# Redesigning a minibinder against a Pseudomonadota cytoplasmic protein

The target is a cytoplasmic protein from Pseudomonadota, or possibly one domain of it.

Target sequence: MAEDRNQDPQMDAEGLYQEDNFTDRRVGAIRRLSPVRADGSADPGRPVLFIGQAEIMTNMGPVPINFEIEGQTLADAVIGFAPAAQVAIERTVQQIQEMRRQQASQLVVPQGPVPGITGGRGGGKIQMP

Starting binder: SEYVDEAYEKAIEGIFAASRKIHDAYKAEMKALEESGKDSEEAKKAIKEKYLKKQAVVGSVFVPVQRLYQEVLALLAQ

In silico complex, binder last:
Amino acid sequence: MAEDRNQDPQMDAEGLYQEDNFTDRRVGAIRRLSPVRADGSADPGRPVLFIGQAEIMTNMGPVPINFEIEGQTLADAVIGFAPAAQVAIERTVQQIQEMRRQQASQLVVPQGPVPGITGGRGGGKIQMP
Amino acid sequence: SEYVDEAYEKAIEGIFAASRKIHDAYKAEMKALEESGKDSEEAKKAIKEKYLKKQAVVGSVFVPVQRLYQEVLALLAQ
Repeated sequence: MAEDRNQDPQMDAEGLYQEDNFTDRRVGAIRRLSPVRADGSADPGRPVLFIGQAEIMTNMGPVPINFEIEGQTLADAVIGFAPAAQVAIERTVQQIQEMRRQQASQLVVPQGPVPGITGGRGGGKIQMP
Repeated sequence: SEYVDEAYEKAIEGIFAASRKIHDAYKAEMKALEESGKDSEEAKKAIKEKYLKKQAVVGSVFVPVQRLYQEVLALLAQ
């Protein structure tokens, strides 16, 4: 296959959403993706989606996270925001720890402390360069 | 050195555990309302408002805990 760098960016007219952004100006934000047809009218055949955004503090500084939140209304998304964030954080930490375990057998490197991101990971810290 | 990291992790874990219990109770109460057949829009709104307030109380400590951790780490690095 030759280089495939020439893909034209084409907007998917059947996948359009109207985005609304809601923030408490403290914890984070929620984007509500309301499906629309190409003429802008509502498309009730597709579900409304909610995407949460937050920062989690680590010993290496703030880390932005994005995560889907289940629900039909904005109230549902607000009520479920933190549990959905927790799931996303736990998955990210698990992926980092697996990557560090695979690399740790090759090199021992002095490391600063790194907190476990939420979900009961405990106090142990592993940090890879 | 790692005492501060561990204390932070436990505080964050506790905040998330409390928020998860609130969310589980919300889902259970909404399900019970729907199964009762008395799930008017006013009844659903009342439950949502109740659980919004509960989550707001728990969530109000999240940013302060993160900020305190950041400040303690900065002091220890001096």

All structures and binding effects here are computed predictions, not experimental measurements.

## Step 1: His23 to Tyr, Gln70 to Lys

Following His23 to Tyr and Gln70 to Lys in the binder, the complex shows improved predicted binding. Tyr23 covers target Ile79, Gly80 and Pro83 as histidine did, and Lys70 stays against target Met57, while binder Lys48 loses its hydrogen bond to target Thr73. The larger ring may cover its nonpolar patch better, but neither change is tested alone. This design becomes the incumbent, the base for further changes.

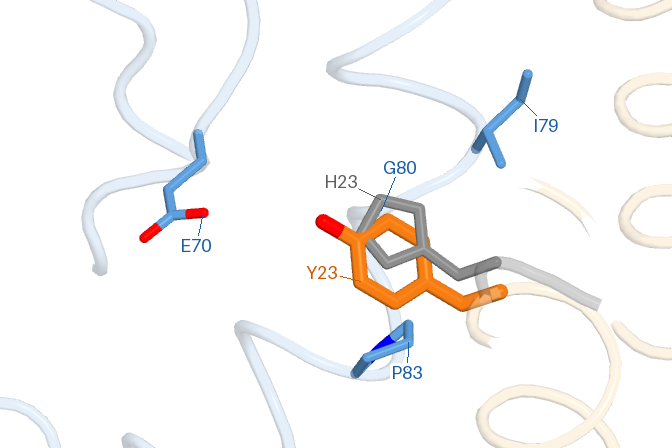
His23 to Tyr near target Ile79, Gly80 and Pro83, with the old side chain gray, the new one orange and target residues blue. In every panel, a dashed line is a polar contact in that particular model; a bond that most other predictions lack is treated as absent in the text.

## Step 2: Asp5 to Glu, Tyr26 to Leu

Engineered into the incumbent, Asp5 to Glu and Tyr26 to Leu greatly loosen predicted binding. In the incumbent, Asp5 hydrogen-bonds to target Asn59, while Tyr26 bonds to target Asp76 and rests against Ile79. The variant cannot be placed reliably, so loss of these contacts is only an inference.

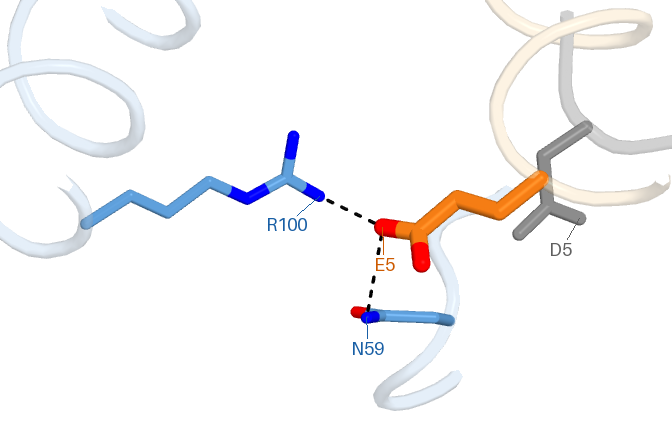
Asp5 to Glu near target Asn59 and Arg100.

## Step 3: Asp5 to Glu, Tyr8 to Glu, Ile12 to Met

Asp5 to Glu, Tyr8 to Glu and Ile12 to Met, when placed in the incumbent, shift modelled binding very unfavorably. No trustworthy binding geometry emerges. Ile12 has no lasting contact to lose, but the incumbent's Tyr8 lies against target Met57 and hydrogen-bonds to its backbone, a double role glutamate probably cannot fill.

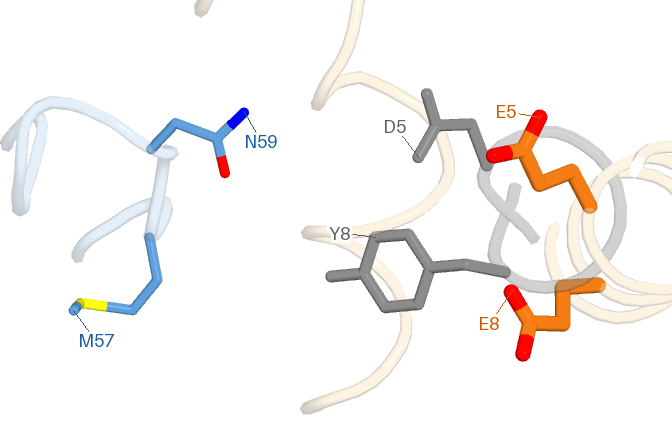
Tyr8 to Glu and Asp5 to Glu near target Met57 and Asn59.

## Step 4: Tyr26 to Phe, Lys48 to Arg, Ser60 to Asp

With Tyr26 to Phe, Lys48 to Arg and Ser60 to Asp, the binder is predicted to bind more tightly. Phe26 gives up the hydrogen bond to target Asp76 but stays on Ile79. Arg48 keeps lysine's contact with target Ala75 and salt bridge to Asp76, and also reaches Thr73 and Ile79. Asp60 forms a salt bridge with target Arg26, which serine only grazed.

These gains plausibly outweigh the contacts lost between binder Phe62 and target Ile56, and binder Val63 and target Val27. All three changes enter the incumbent.

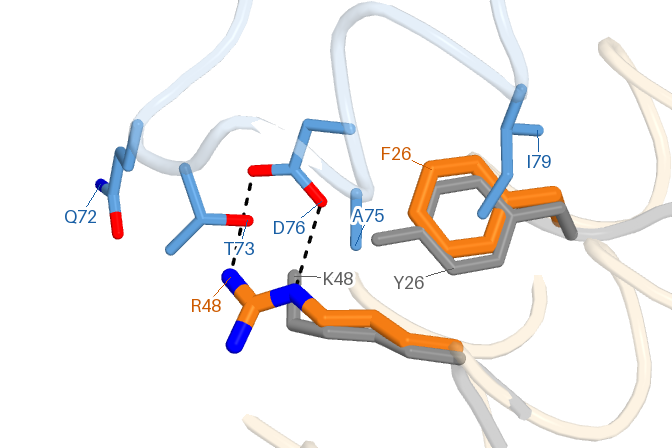
Lys48 to Arg and Tyr26 to Phe near target Thr73, Ala75, Asp76 and Ile79.

## Step 5: Lys10 to Glu, Ser40 to Thr

Following Lys10 to Glu and Ser40 to Thr, the complex shows essentially unchanged predicted binding. Position 10, in the binder's first helix, and position 40, in its loop, make no persistent target contact before or after. The incumbent stays.

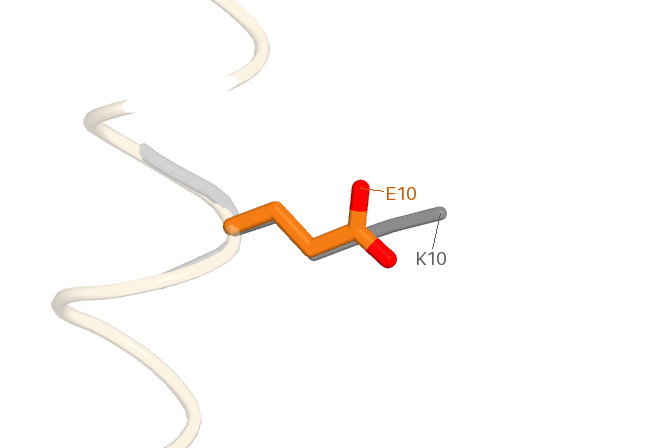
Lys10 to Glu, with no target residue close enough to draw.

## Step 6: Phe26 to Val, Leu52 to Phe, Leu73 to His

Built into the incumbent, Phe26 to Val, Leu52 to Phe and Leu73 to His sharply loosen computed binding. All three alter nonpolar contacts: Phe26 with target Ile79, Leu52 with target Ala75, Val78 and Ile79, and Leu73 with target Met57. Valine may be too short and phenylalanine too bulky, but the variant's placement is too uncertain to tell.

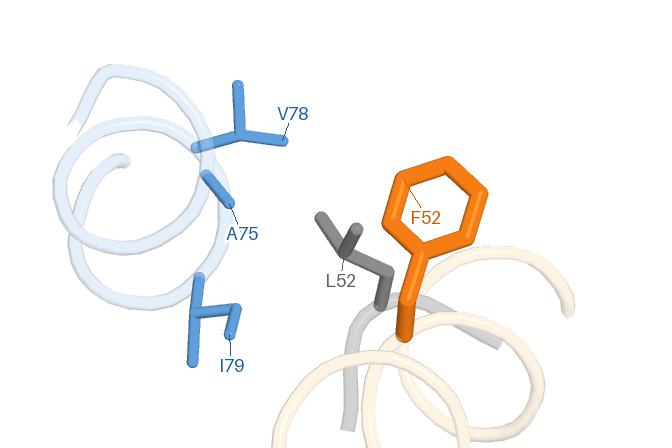
Leu52 to Phe, laid onto the incumbent's pose, near target Ala75, Val78 and Ile79.

## Step 7: Glu9 to Tyr, Tyr69 to Gln, Leu73 to Thr

Glu9 to Tyr, Tyr69 to Gln and Leu73 to Thr, placed in the incumbent, shift predicted binding unfavorably. Tyr69 and Leu73 both lay against target Met57; Gln69 only brushes it and Thr73 lets go. The binder moves, and its Tyr8 and Gln66 lose their hydrogen bonds to the Met57 backbone. Tyr9 merely skims target Ile89, apparently too little to compensate.

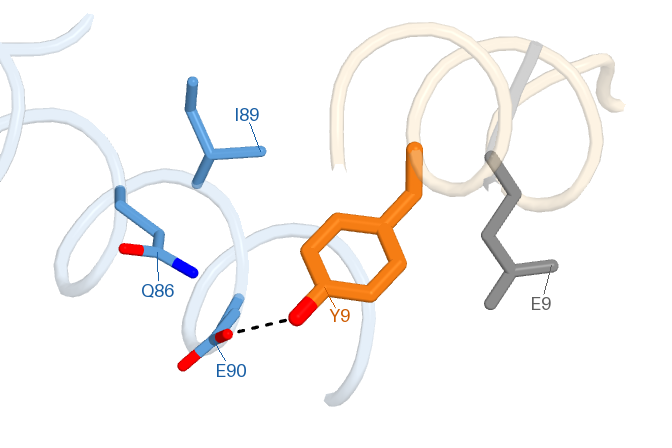
Glu9 to Tyr near target Gln86, Ile89 and Glu90, with the old binder laid onto the new pose.

## Step 8: Tyr51 to Gly, Gln55 to Trp

With Tyr51 to Gly and Gln55 to Trp, the binder is expected to bind far less tightly. Gly51 retains almost none of tyrosine's contact with target Ile79. Trp55 meets target Val78 and Ala82 but abandons glutamine's packing and backbone hydrogen bond at Ile79. Binder Arg48 also leaves Ile79. Uncovering this hydrophobic residue likely costs more than a new salt bridge from binder Lys27 to target Glu70 returns.

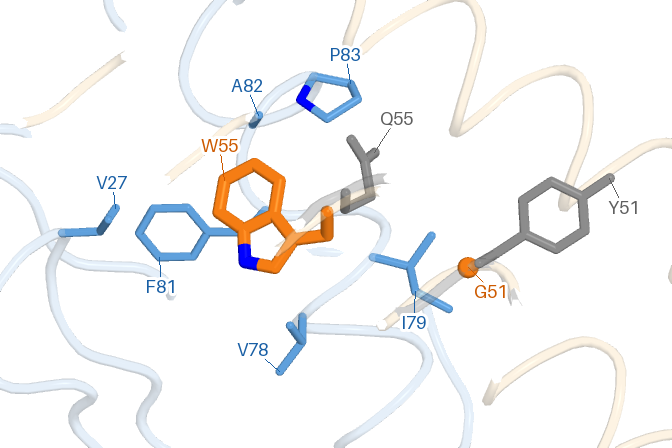
Gln55 to Trp and Tyr51 to Gly near target Val78, Ile79 and Ala82.

## Step 9: Phe26 to Tyr, Val63 to Trp

Following Phe26 to Tyr and Val63 to Trp, the complex shows impaired predicted binding. Tyr26 regains the hydrogen bond to target Asp76, and Trp63 touches target Val27 as well as Arg26, but binder Arg48 slips off target Ile79. These mixed contacts do not clearly explain the decline.

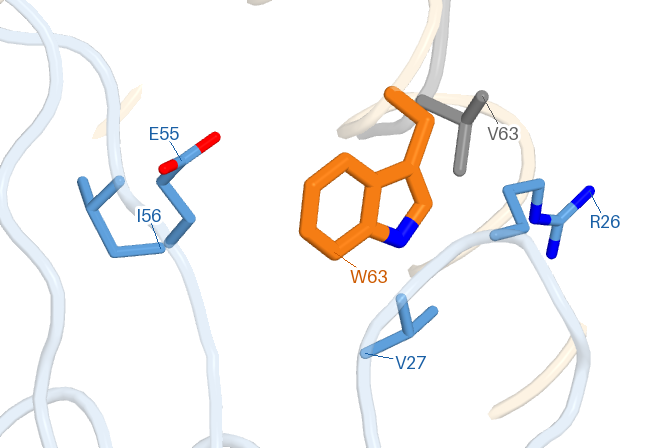
Val63 to Trp near target Arg26, Val27, Glu55 and Ile56.

## Step 10: Tyr8 to Phe, Gln66 to Glu

Engineered into the incumbent, Tyr8 to Phe and Gln66 to Glu loosen modelled binding. Both original side chains touch target Met57 and hydrogen-bond to its backbone; neither replacement holds a contact. The binder shifts, breaking its Asp60 salt bridge with target Arg26. Each change roughly preserves shape while removing a hydrogen-bond donor, which suggests that donors matter here.

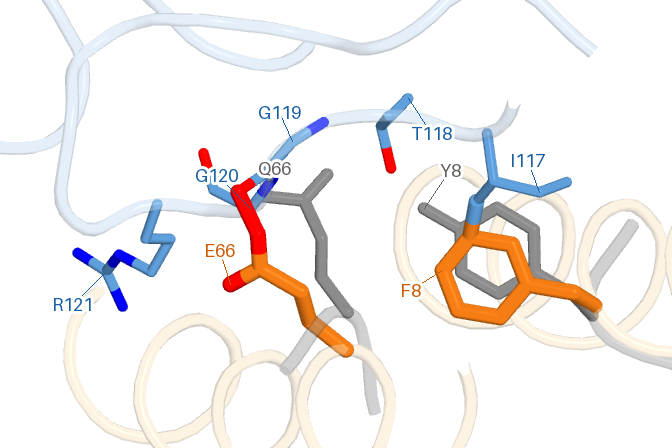
Gln66 to Glu and Tyr8 to Phe near target Ile117 through Arg121, with the old binder laid onto the new pose.

## Step 11: Glu13 to Asp, Phe16 to Asn

Glu13 to Asp and Phe16 to Asn, introduced into the incumbent, move computed binding unfavorably. Position 13 has no stable target partner either way. Phe16 spans target Ala82, Gln86 and Ile89, whereas Asn16 reaches only Gln86, and the binder shifts. Asparagine's new hydrogen bond there seems a poor substitute for broad aromatic packing.

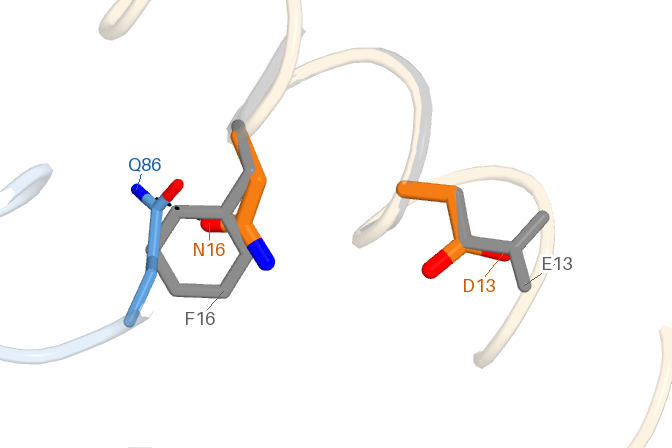
Phe16 to Asn and Glu13 to Asp near target Gln86, with the old binder laid onto the new pose.

## Step 12: Phe16 to Gln, Ser19 to Ala

With Phe16 to Gln and Ser19 to Ala, the binder is predicted to bind less tightly. Position 19 remains at the fringe of target Ala82 and Pro83, while Gln16 keeps only target Gln86. The binder moves and loses both hydrogen bonds to the target Met57 backbone, so Phe16 may help seat the wider interface.

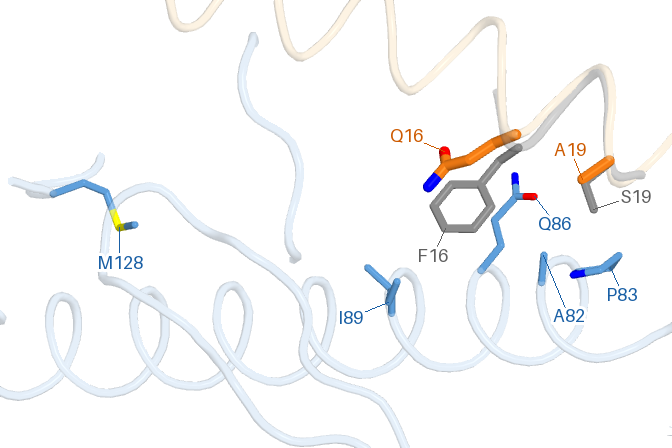
Phe16 to Gln and Ser19 to Ala near target Ala82, Pro83, Gln86 and Ile89.

## Step 13: Glu6 to Asn, Arg48 to Met

Following Glu6 to Asn and Arg48 to Met, the complex shows weaker modelled binding. Neither residue at position 6 engages the target steadily. Met48 retains target Ala75 but loses Thr73, Ile79 and the salt bridge to Asp76, making the missing charge and reach the likely cause.

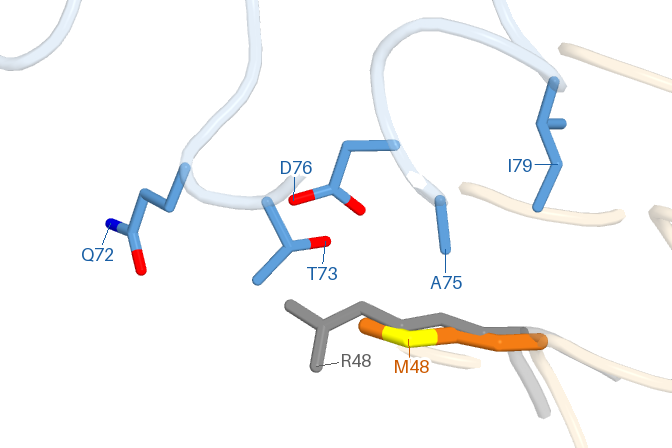
Arg48 to Met near target Thr73, Ala75, Asp76 and Ile79.

## Step 14: Phe16 to Tyr, Phe26 to Ser

Built into the incumbent, Phe16 to Tyr and Phe26 to Ser severely loosen predicted binding. Tyr16 keeps target Ala82 and Gln86 but misses Ile89, and the small Ser26 scarcely reaches target Ile79. Both hydrogen bonds to the target Met57 backbone disappear, although binder Lys27 pairs with target Glu70. Lost nonpolar packing at either changed position could be responsible.

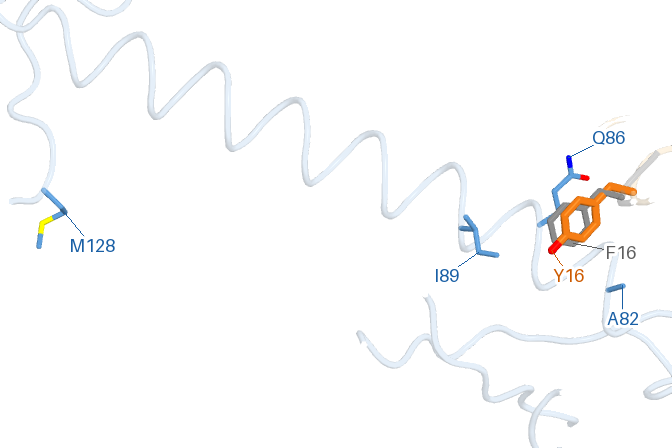
Phe16 to Tyr near target Ala82, Gln86 and Ile89.

## Step 15: Glu6 to Ile, Lys27 to Glu, Arg48 to Met

Glu6 to Ile, Lys27 to Glu and Arg48 to Met, placed in the incumbent, shift expected binding unfavorably. Positions 6 and 27 lack lasting contacts in both designs. Met48 only grazes arginine's former partners and cannot form the salt bridge to target Asp76. New contacts from binder Gly59 to target Arg26 and binder Phe62 to target Ile56 apparently fail to compensate.

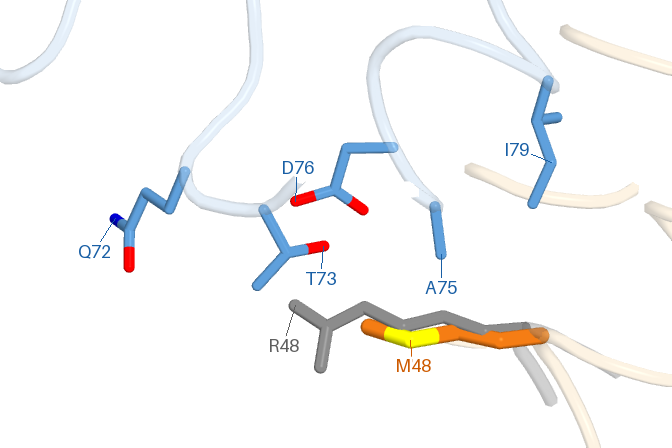
Arg48 to Met beside target Thr73, Ala75, Asp76 and Ile79.

## Step 16: Glu13 to Met, Phe26 to Leu, Leu73 to Met

With Glu13 to Met, Phe26 to Leu and Leu73 to Met, the binder is modelled to bind much less tightly. Position 13 stays uninvolved, Leu26 still meets target Ile79, and Met73 loses leucine's contact with target Met57. The contacts hardly explain so large a drop, though every variant lacking a ring at position 26 fares this poorly.

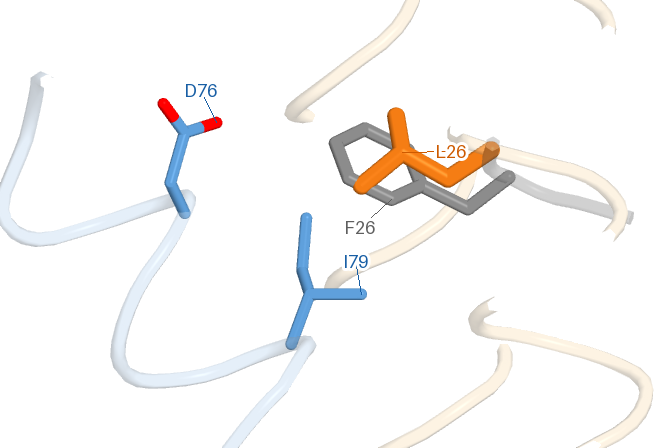
Phe26 to Leu near target Asp76 and Ile79.

## Step 17: Gly14 to Lys, Gly59 to Ala, Pro64 to Gly

Following Gly14 to Lys, Gly59 to Ala and Pro64 to Gly, the complex shows improved predicted binding. Contacts explain little: positions 14 and 64 have no steady partners, and Ala59 adds only a faint touch of target Val27 to that of Arg26. Each change puts a more helix-compatible residue into a helix, so the gain may come from a better-formed scaffold. All three are kept.

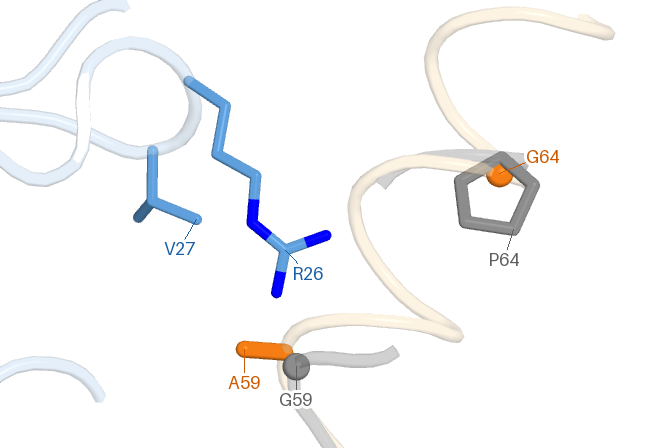
Gly59 to Ala and Pro64 to Gly near target Arg26 and Val27.

## The final design

The best design combines steps 1, 4 and 17. Its predicted binding is far better than the starting binder's, and its interface is modelled with confidence.

Final binder: SEYVDEAYEKAIEKIFAASRKIYDAFKAEMKALEESGKDSEEAKKAIREKYLKKQAVVADVFVGVQRLYKEVLALLAQ

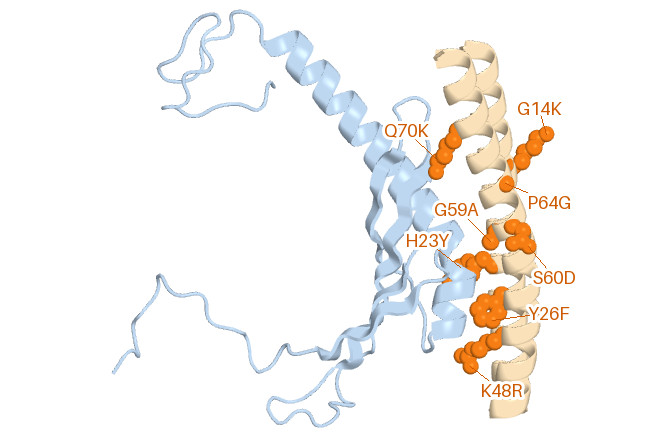
The final complex, with the target pale blue, the binder pale orange and side chains that differ from the start as orange spheres.

## What this target wants

Because changes come in groups, individual roles remain inferences. The predictions favor enclosing target Ile79 with aromatic rings at binder positions 23, 26 and 51, leucine at 52, and a glutamine at 55 that hydrogen-bonds to its backbone. Farther along that target helix, Ala82, Gln86 and Ile89 are best served by binder Phe16.

At target Met57, they favor binder Tyr8 and Gln66 as hydrogen-bond partners for the backbone, with nonpolar surface from Tyr69, Lys70 and possibly Leu73. Complementary charges complete the interface: binder Arg48 for target Asp76, and binder Asp60 for target Arg26. Helix-friendly residues appear useful even away from the contacts.

The predictions disfavor nonaromatic residues at binder position 26, more polar replacements for Phe16, uncharged methionine at 48, removal of the donors at 8 and 66, and thinner packing around target Ile79 or Met57.